# Mutating a minibinder against a Pseudomonas AraC-type regulator domain

A methionine on a target helix stood out at this site, with several side chains of the starting binder gathered around it. The target was the AraC-type N-terminal domain-containing protein, an HTH-type transcriptional regulator from Pseudomonas, and the binder was a helical minibinder of 68 residues. Nothing here was measured: all structures and outcomes were computed.

Target sequence: MTHATPSIKLSTLQQIAPYLSMRGVSPLEFFRRYGISPQVFQYPDAWVPRATCFHIANEMAAVAQDPFAGATVGHLIEVRSLGAWGGLILGSTNLAQACAVAAIHTDLLHQGSDVRIVTEGRTTKLIQQFTGQHGADPKQVILGTLALLRKVPLMSGEPCAIRVHLQNPRERGDEALEEYLGPNLHMNAKHNMIEFDRELLDTPLQPARMTPGKSPRP

Starting binder: MSDDLVWLYAILWYFYLMPEELKEKLKKDPELRKRVKKALEKHKDTVMNGIKEYREIYKELMKVVENA

A model of the two together, with the target as the first chain:
């Protein structure tokens, strides 16, 4: 709540253009419609007002005719492309550290994004929320945020160990979200969160597994 | 969704935005150059029959990877 105009870093929008292209929608015509010069994407560290980003993401979903587009775009983002936030995660020596830096430093990407880490009993929960005024429907950015955040525990190589919870109610076709949020997806939850067994936090991480051009996924 | 095709569209968009930067990367990284060339060849019909703006970008990028 320290920012007068909560903003999102432009690099988090970097996959909208290739996503729209895949859907047969011109990204140049799309961005022109919203007064966005393609040249701004030459500056990935620039900040865009959060409400504008929410609106753009919702319009992306509408023109692509994909109510879950945000999850796809978030999944397409590579952690290494996200500056200092990505570098801290990829430099981590175990999953506990990677999760901690991802949560502590969310404001490097999104002012007003909050991630709490809660370990109770056998599980660890990364509980996500957007604080402050939204200014537009946050649905698509929530989906993208969880798809991106899920990539951190996925560094364990245990995709079936990761559960995702969305506050959103069930809707027609939402099984499509499993492609980007995993097979253990729970709707109508109290929190938007990612949950896994606490033992996963002990997973050692090796910087060589994150070399350029090498995917951490099988 | 084809991960390979989406990746190619990301490369084409990057080339549109920052062509000299990508040219330098392709000159210095033979594995990236090979991957880009393979993707361009594999998806030629899809890109050339798709969005108008990408047709010229495709042709220019193909010249770059063929001439490096």

The methionine was target Met22, and the binder's first helix lay across it and nearby Pro18. Each mutant was built from, and compared with, the best design so far, called the reference.

## 1. Ser2→Asn and Trp7→Tyr

Binder Ser2, in the opening loop, grazed target Met22, while Trp7 in helix 1 had no lasting contact. With both mutations, the complex was predicted to be more stable, and this mutant became the reference.

Asn2 still only grazed Met22, and Tyr7 found no steady partner. Elsewhere, binder Glu21 gained a salt bridge with target Arg217. Any benefit may have been indirect, and neither mutation could be credited alone.

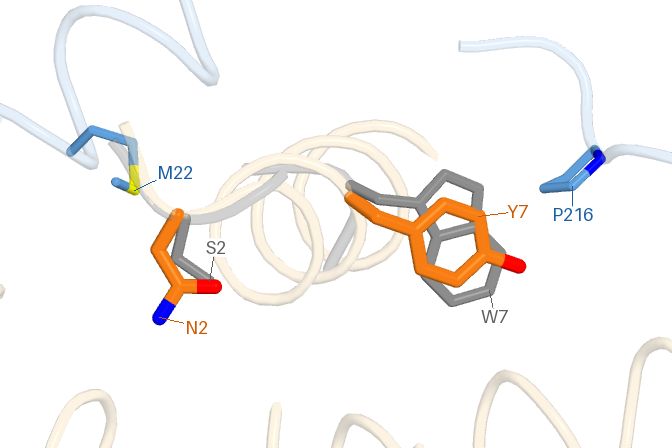
Trp7→Tyr and Ser2→Asn with target Met22 and Pro216, showing old side chains in gray, new ones in orange and target residues in blue. In every panel, a dashed line is a polar contact in that particular model; the text follows the consensus of the predictions, so the two can differ.

## 2. Ala10→Pro and Met18→Leu

Binder Ala10 in helix 1 rested on target Pro18, and binder Met18, in the following loop, lay against target Gln42. The pair amounted to a large downgrade in predicted binding and was dropped.

No reliable bound arrangement emerged. Proline lacks the backbone NH that a helix needs, making Pro10 the likelier culprit, though it was not tested alone.

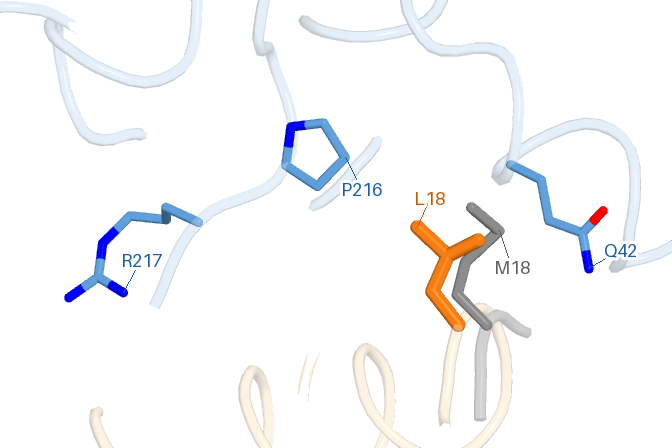
Met18→Leu with target Gln42, Pro216 and Arg217.

## 3. Tyr9→Leu and Glu53→Asn

Binder Tyr9 covered target Pro18, Ser21 and Met22. Glu53, in helix 4, hydrogen-bonded to target Ser26 and leaned on Leu28, close to the like-charged Glu29. The binder bearing both mutations fell far short of the reference in predicted binding.

It could not be placed with confidence. Losing a broad aromatic ring, changing the partner of Ser26, or both may have been responsible.

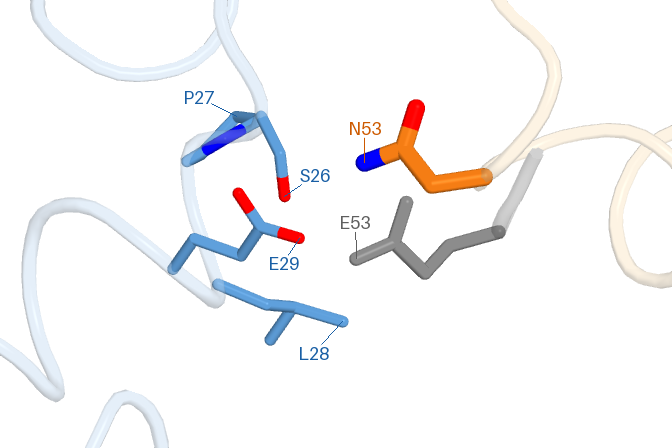
Glu53→Asn, overlaid on the reference pose, with target Ser26, Pro27, Leu28 and Glu29.

## 4. Tyr9→Phe and Tyr14→Met

Binder Tyr9 lay over target Pro18, Ser21 and Met22, while Tyr14, farther along helix 1, met target Arg217 and Pro218. Computed binding strength for this mutant was much lower than for the reference.

Phe9 kept the same partners, but Met14 held only Pro218. Binder Met1 lost target Thr72 and Leu76, and the salt bridge from binder Glu21 disappeared. Tyr14's ring may have helped hold the target's tail, although the missing Tyr9 hydroxyl could also have mattered.

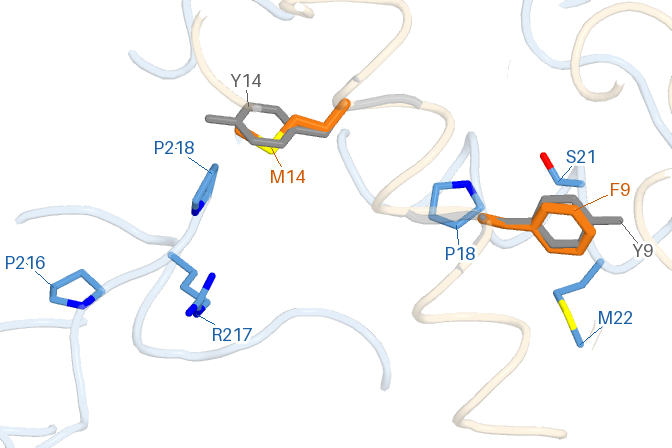
Tyr9→Phe and Tyr14→Met with target Pro18, Ser21, Met22, Pro216, Arg217 and Pro218.

## 5. Met18→Tyr and Ile51→Pro

Binder Met18 touched target Gln42, and Ile51, in the loop before helix 4, nestled against target Ser21, Gly24, Val25 and Ser26. Given these mutations, the complex was expected to be far less stable.

The prediction settled on no convincing pose. Proline could have distorted the loop while removing isoleucine's packing, but the bulkier Tyr18 remained a suspect too.

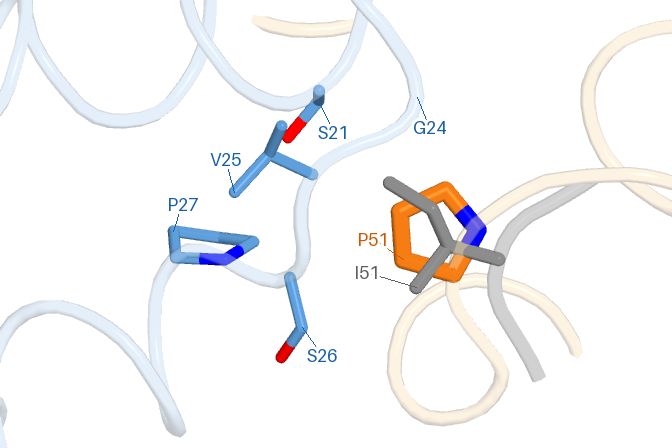
Ile51→Pro with target Ser21, Gly24, Val25, Ser26 and Pro27.

## 6. Glu21→Arg and Glu53→Pro

Binder Glu21 in helix 2 formed the salt bridge with target Arg217, and Glu53 hydrogen-bonded to target Ser26. Together the mutations were a severe downgrade to modelled binding.

The binder's position became uncertain. Arg21 would have faced another positive charge, and a proline side chain cannot hydrogen-bond to Ser26, so either could have hurt.

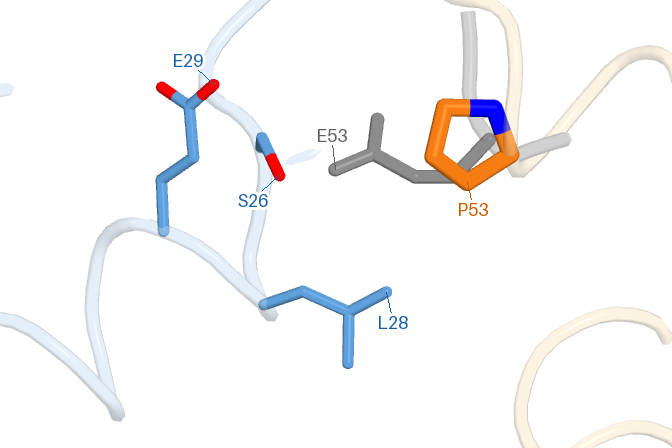
Glu53→Pro, overlaid on the reference pose, with target Ser26, Leu28 and Glu29.

## 7. Leu17→Val

Binder Leu17 ended helix 1, touching target Pro38 and Phe41 and making a backbone hydrogen bond to Gln42. The valine mutant performed much like the reference in predicted binding and was not kept.

Val17 gave up Pro38 but retained Phe41 and the hydrogen bond, and it now packed against Gln42. Binder Trp13 also reached Phe41, perhaps compensating for the shorter side chain.

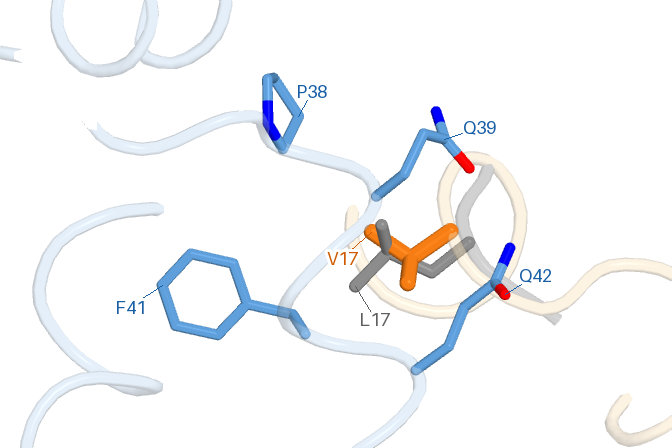
Leu17→Val with target Pro38, Gln39, Phe41 and Gln42.

## 8. Ile51→Met

Binder Ile51 fitted against target Ser21 and the loop from Gly24 to Ser26. Predicted binding strength with methionine was lower than for the reference.

Met51 lost Gly24 while keeping the other partners. A compact, branched side chain probably suited this turn better than a long, flexible one.

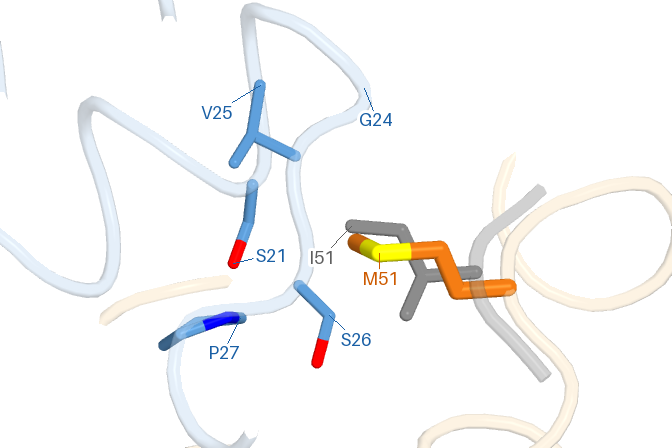
Ile51→Met with target Ser21, Gly24, Val25, Ser26 and Pro27.

## 9. Ala10→Gln

Binder Ala10 offered only its methyl group to target Pro18. With glutamine there, the complex was predicted to be more stable, and the mutant became the reference.

Gln10 kept Pro18 and added a hydrogen bond to target Gln15. Binder Tyr16 gained one to target Gln39, while binder Met1 lost target Tyr19. Glutamine suits helices, and its length probably let it reach a polar partner without abandoning the proline.

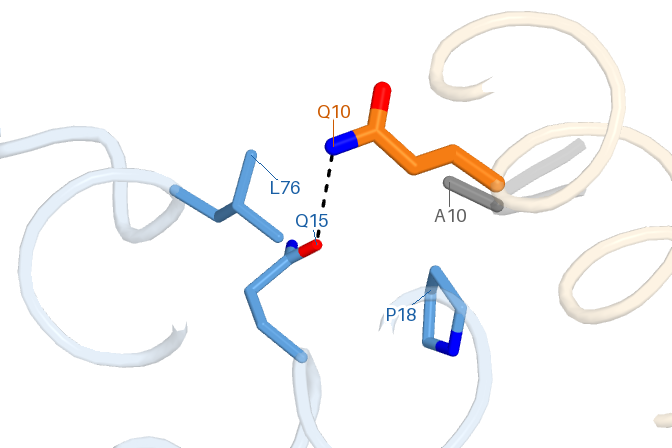
Ala10→Gln with target Gln15, Pro18 and Leu76.

## 10. Glu21→Phe and Glu53→Arg

Binder Glu21 by now only brushed target Arg217, while Glu53 still engaged target Ser26 and Leu28 beside Glu29. This pair was a large downgrade in predicted binding.

No trustworthy pose was found. Arginine might have complemented Glu29, but any such benefit was outweighed, perhaps by a poor fit at Ser26 or by the hydrophobic Phe21.

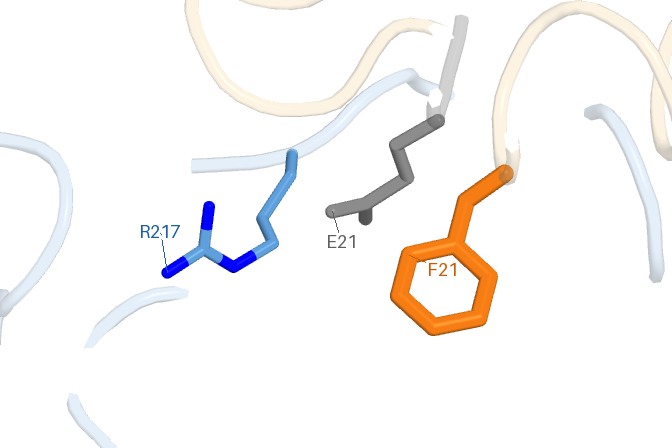
Glu21→Phe, overlaid on the reference pose, with target Arg217.

## 11. Glu21→Asp

Binder Glu21 had only its marginal contact with target Arg217. The binder bearing aspartate matched the reference in modelled binding and was set aside.

Asp21 kept the negative charge and skimmed target Pro216 instead. The earlier salt bridge appeared not to be a fixed anchor.

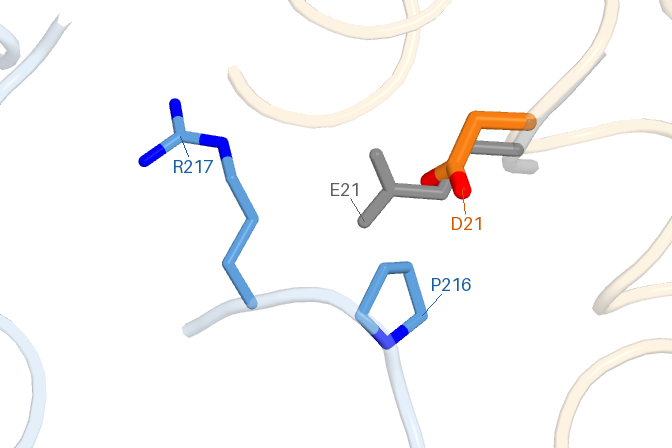
Glu21→Asp with target Pro216 and Arg217.

## 12. Asn2→Val and Tyr9→Leu

Binder Asn2 grazed target Met22, and Tyr9 spanned target Pro18, Ser21 and Met22. Computed binding strength for this mutant was far below that of the reference.

Val2 made no lasting contact, and Leu9 missed Pro18. Binder Met1 and Val6 lost target Leu76, and Leu5 lost Met22. The front of helix 1 seemed to have loosened, plausibly for want of Tyr9, although Val2 could have contributed.

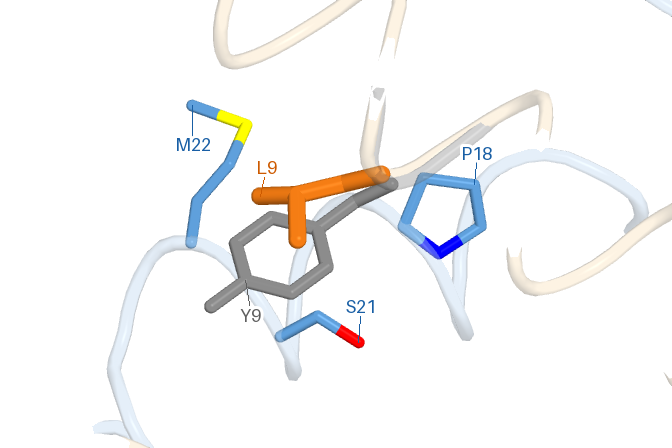
Tyr9→Leu with target Pro18, Ser21 and Met22.

## 13. Gly50→Arg and Glu53→Asp

Binder Gly50, at the end of helix 3, had no steady partner, while Glu53 bonded to target Ser26 near Glu29. With both mutations, the complex was expected to be more stable, and this mutant became the reference.

Arg50 hydrogen-bonded to the backbone of target Met22 and lay against Gly24. Asp53 kept Ser26 and Leu28 without crowding Glu29. Binder Gln10 also packed against target Gln15, while Tyr14 lost target Arg217. The new bond, reduced repulsion or both could explain the gain.

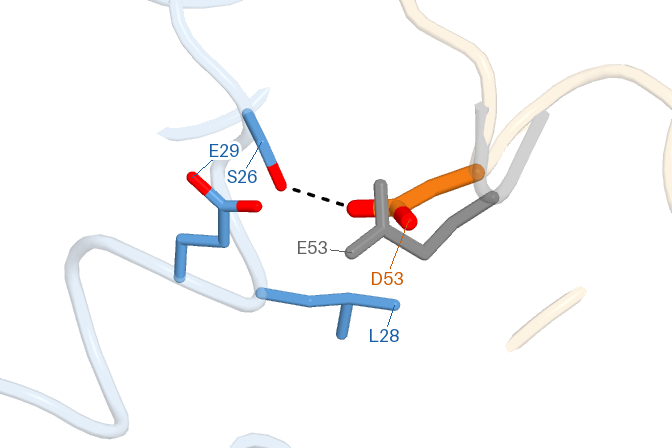
Glu53→Asp with target Ser26, Leu28 and Glu29.

## 14. Leu22→Thr

Binder Leu22 in helix 2 scarcely reached target Pro216. Threonine was a neutral mutation for predicted binding and was not carried forward.

Thr22 sat more closely against Pro216, suggesting that extra packing at this edge was worth little.

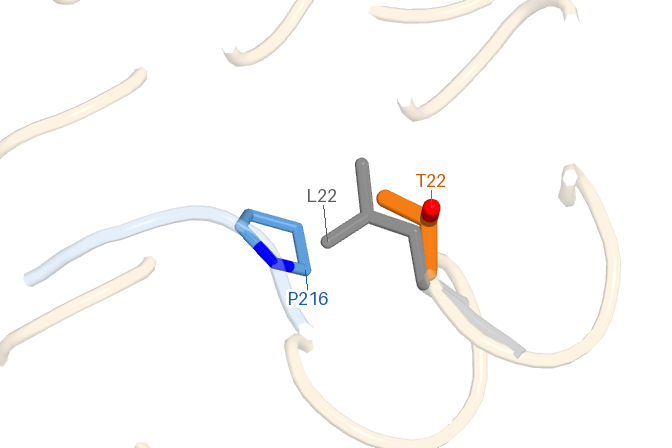
Leu22→Thr with target Pro216.

## 15. Leu32→Met

Binder Leu32 in helix 3 made no sustained contact with the target. The methionine mutant performed like the reference in computed binding and was not kept.

Met32 likewise stayed off the interface, which probably explained the tolerance. Binder Lys25 came near the like-charged target Arg217 without evident cost.

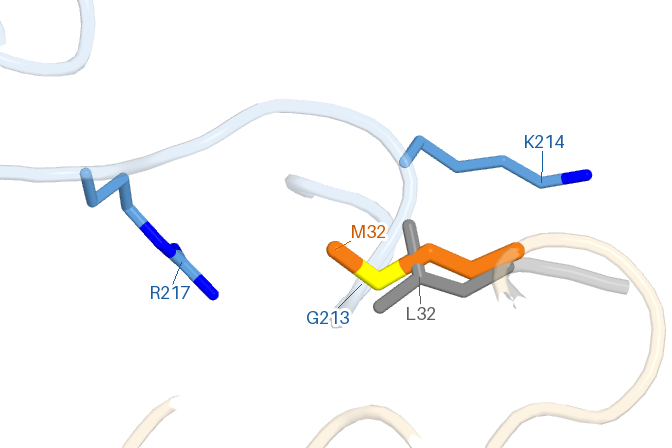
Leu32→Met with target Gly213, Lys214 and Arg217.

## 16. Lys25→Val

Binder Lys25 in helix 2 rested against target Pro216. Predicted binding strength with valine was about level with the reference, which was retained.

Val25 left Pro216 and only brushed target Arg217. Either the lost packing mattered little, or removing a positive charge near the arginine offset it.

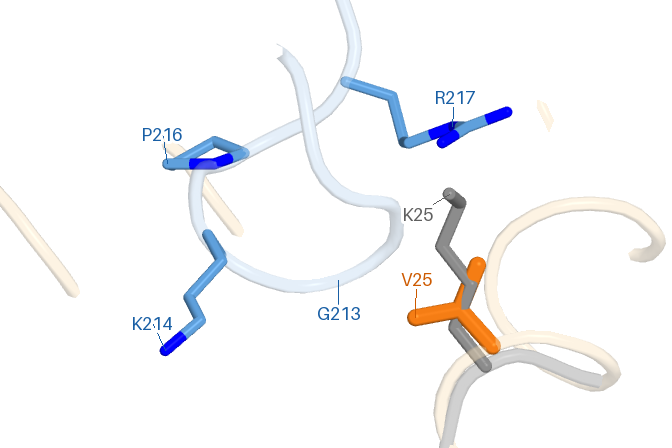
Lys25→Val with target Gly213, Lys214, Pro216 and Arg217.

## 17. Met1→Leu and Asp53→Glu

Binder Met1 made a backbone hydrogen bond to target Glu179, and Asp53 engaged target Ser26 and Leu28. With these mutations, the complex was predicted to be about as stable as before, and they were not adopted.

Leu1 traded the hydrogen bond for packing against target Thr72 and Leu76. Glu53 kept both partners but again approached Glu29. The effects may have cancelled, or both may have been small.

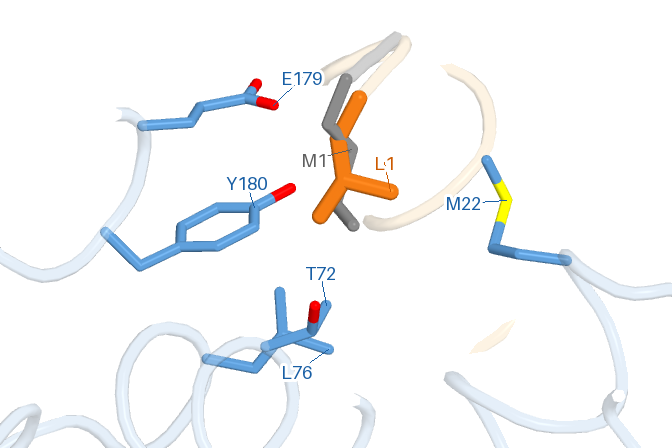
Met1→Leu with target Met22, Thr72, Leu76, Glu179 and Tyr180.

## What the predictions favored

The best design was mutant 13, carrying Ser2→Asn, Trp7→Tyr, Ala10→Gln, Gly50→Arg and Glu53→Asp. Its interface was modelled with confidence, and its predicted binding was far better than that of the starting binder.

Final binder: MNDDLVYLYQILWYFYLMPEELKEKLKKDPELRKRVKKALEKHKDTVMNRIKDYREIYKELMKVVENA

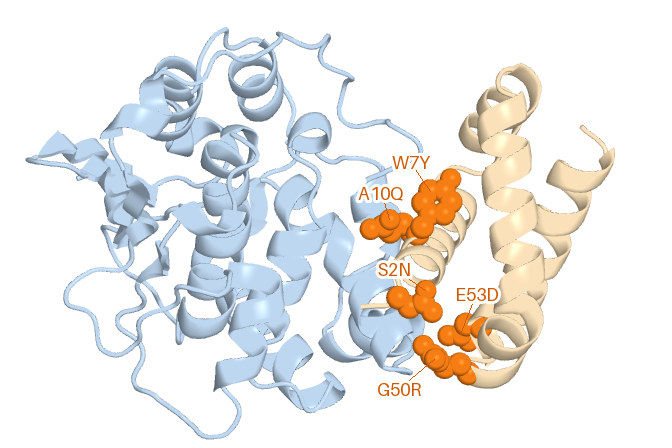
The whole final complex, with the target pale blue, the binder pale orange and side chains that differ from the start as orange spheres.

The predictions favored a hydrophobic, aromatic face on binder helix 1. Leu5, Val6 and Tyr9 gathered around target Met22, and Trp13, never mutated, spanned target Ala17, Pro27, Leu28, Phe31 and Pro38. Position 10 preferred glutamine to alanine, reaching target Gln15, while position 17 accepted leucine or valine against target Phe41.

Around the target's Ser21 to Ser26 stretch, the favored arrangement had binder Arg50 bonding to the backbone, a branched Ile51 against the turn, an acidic residue at 53 bonding to Ser26, and the untested Tyr54 bonding to Ser21. Binder positions 21, 22 and 25, facing the target's tail, tolerated the single substitutions tried.

The predictions argued against methionine at binder position 51. They also disfavored prolines at 10, 51 or 53, replacing Tyr9, Tyr14 or Met18, and removing the negative charge at 21 or 53, although each of these warnings came only from paired mutations.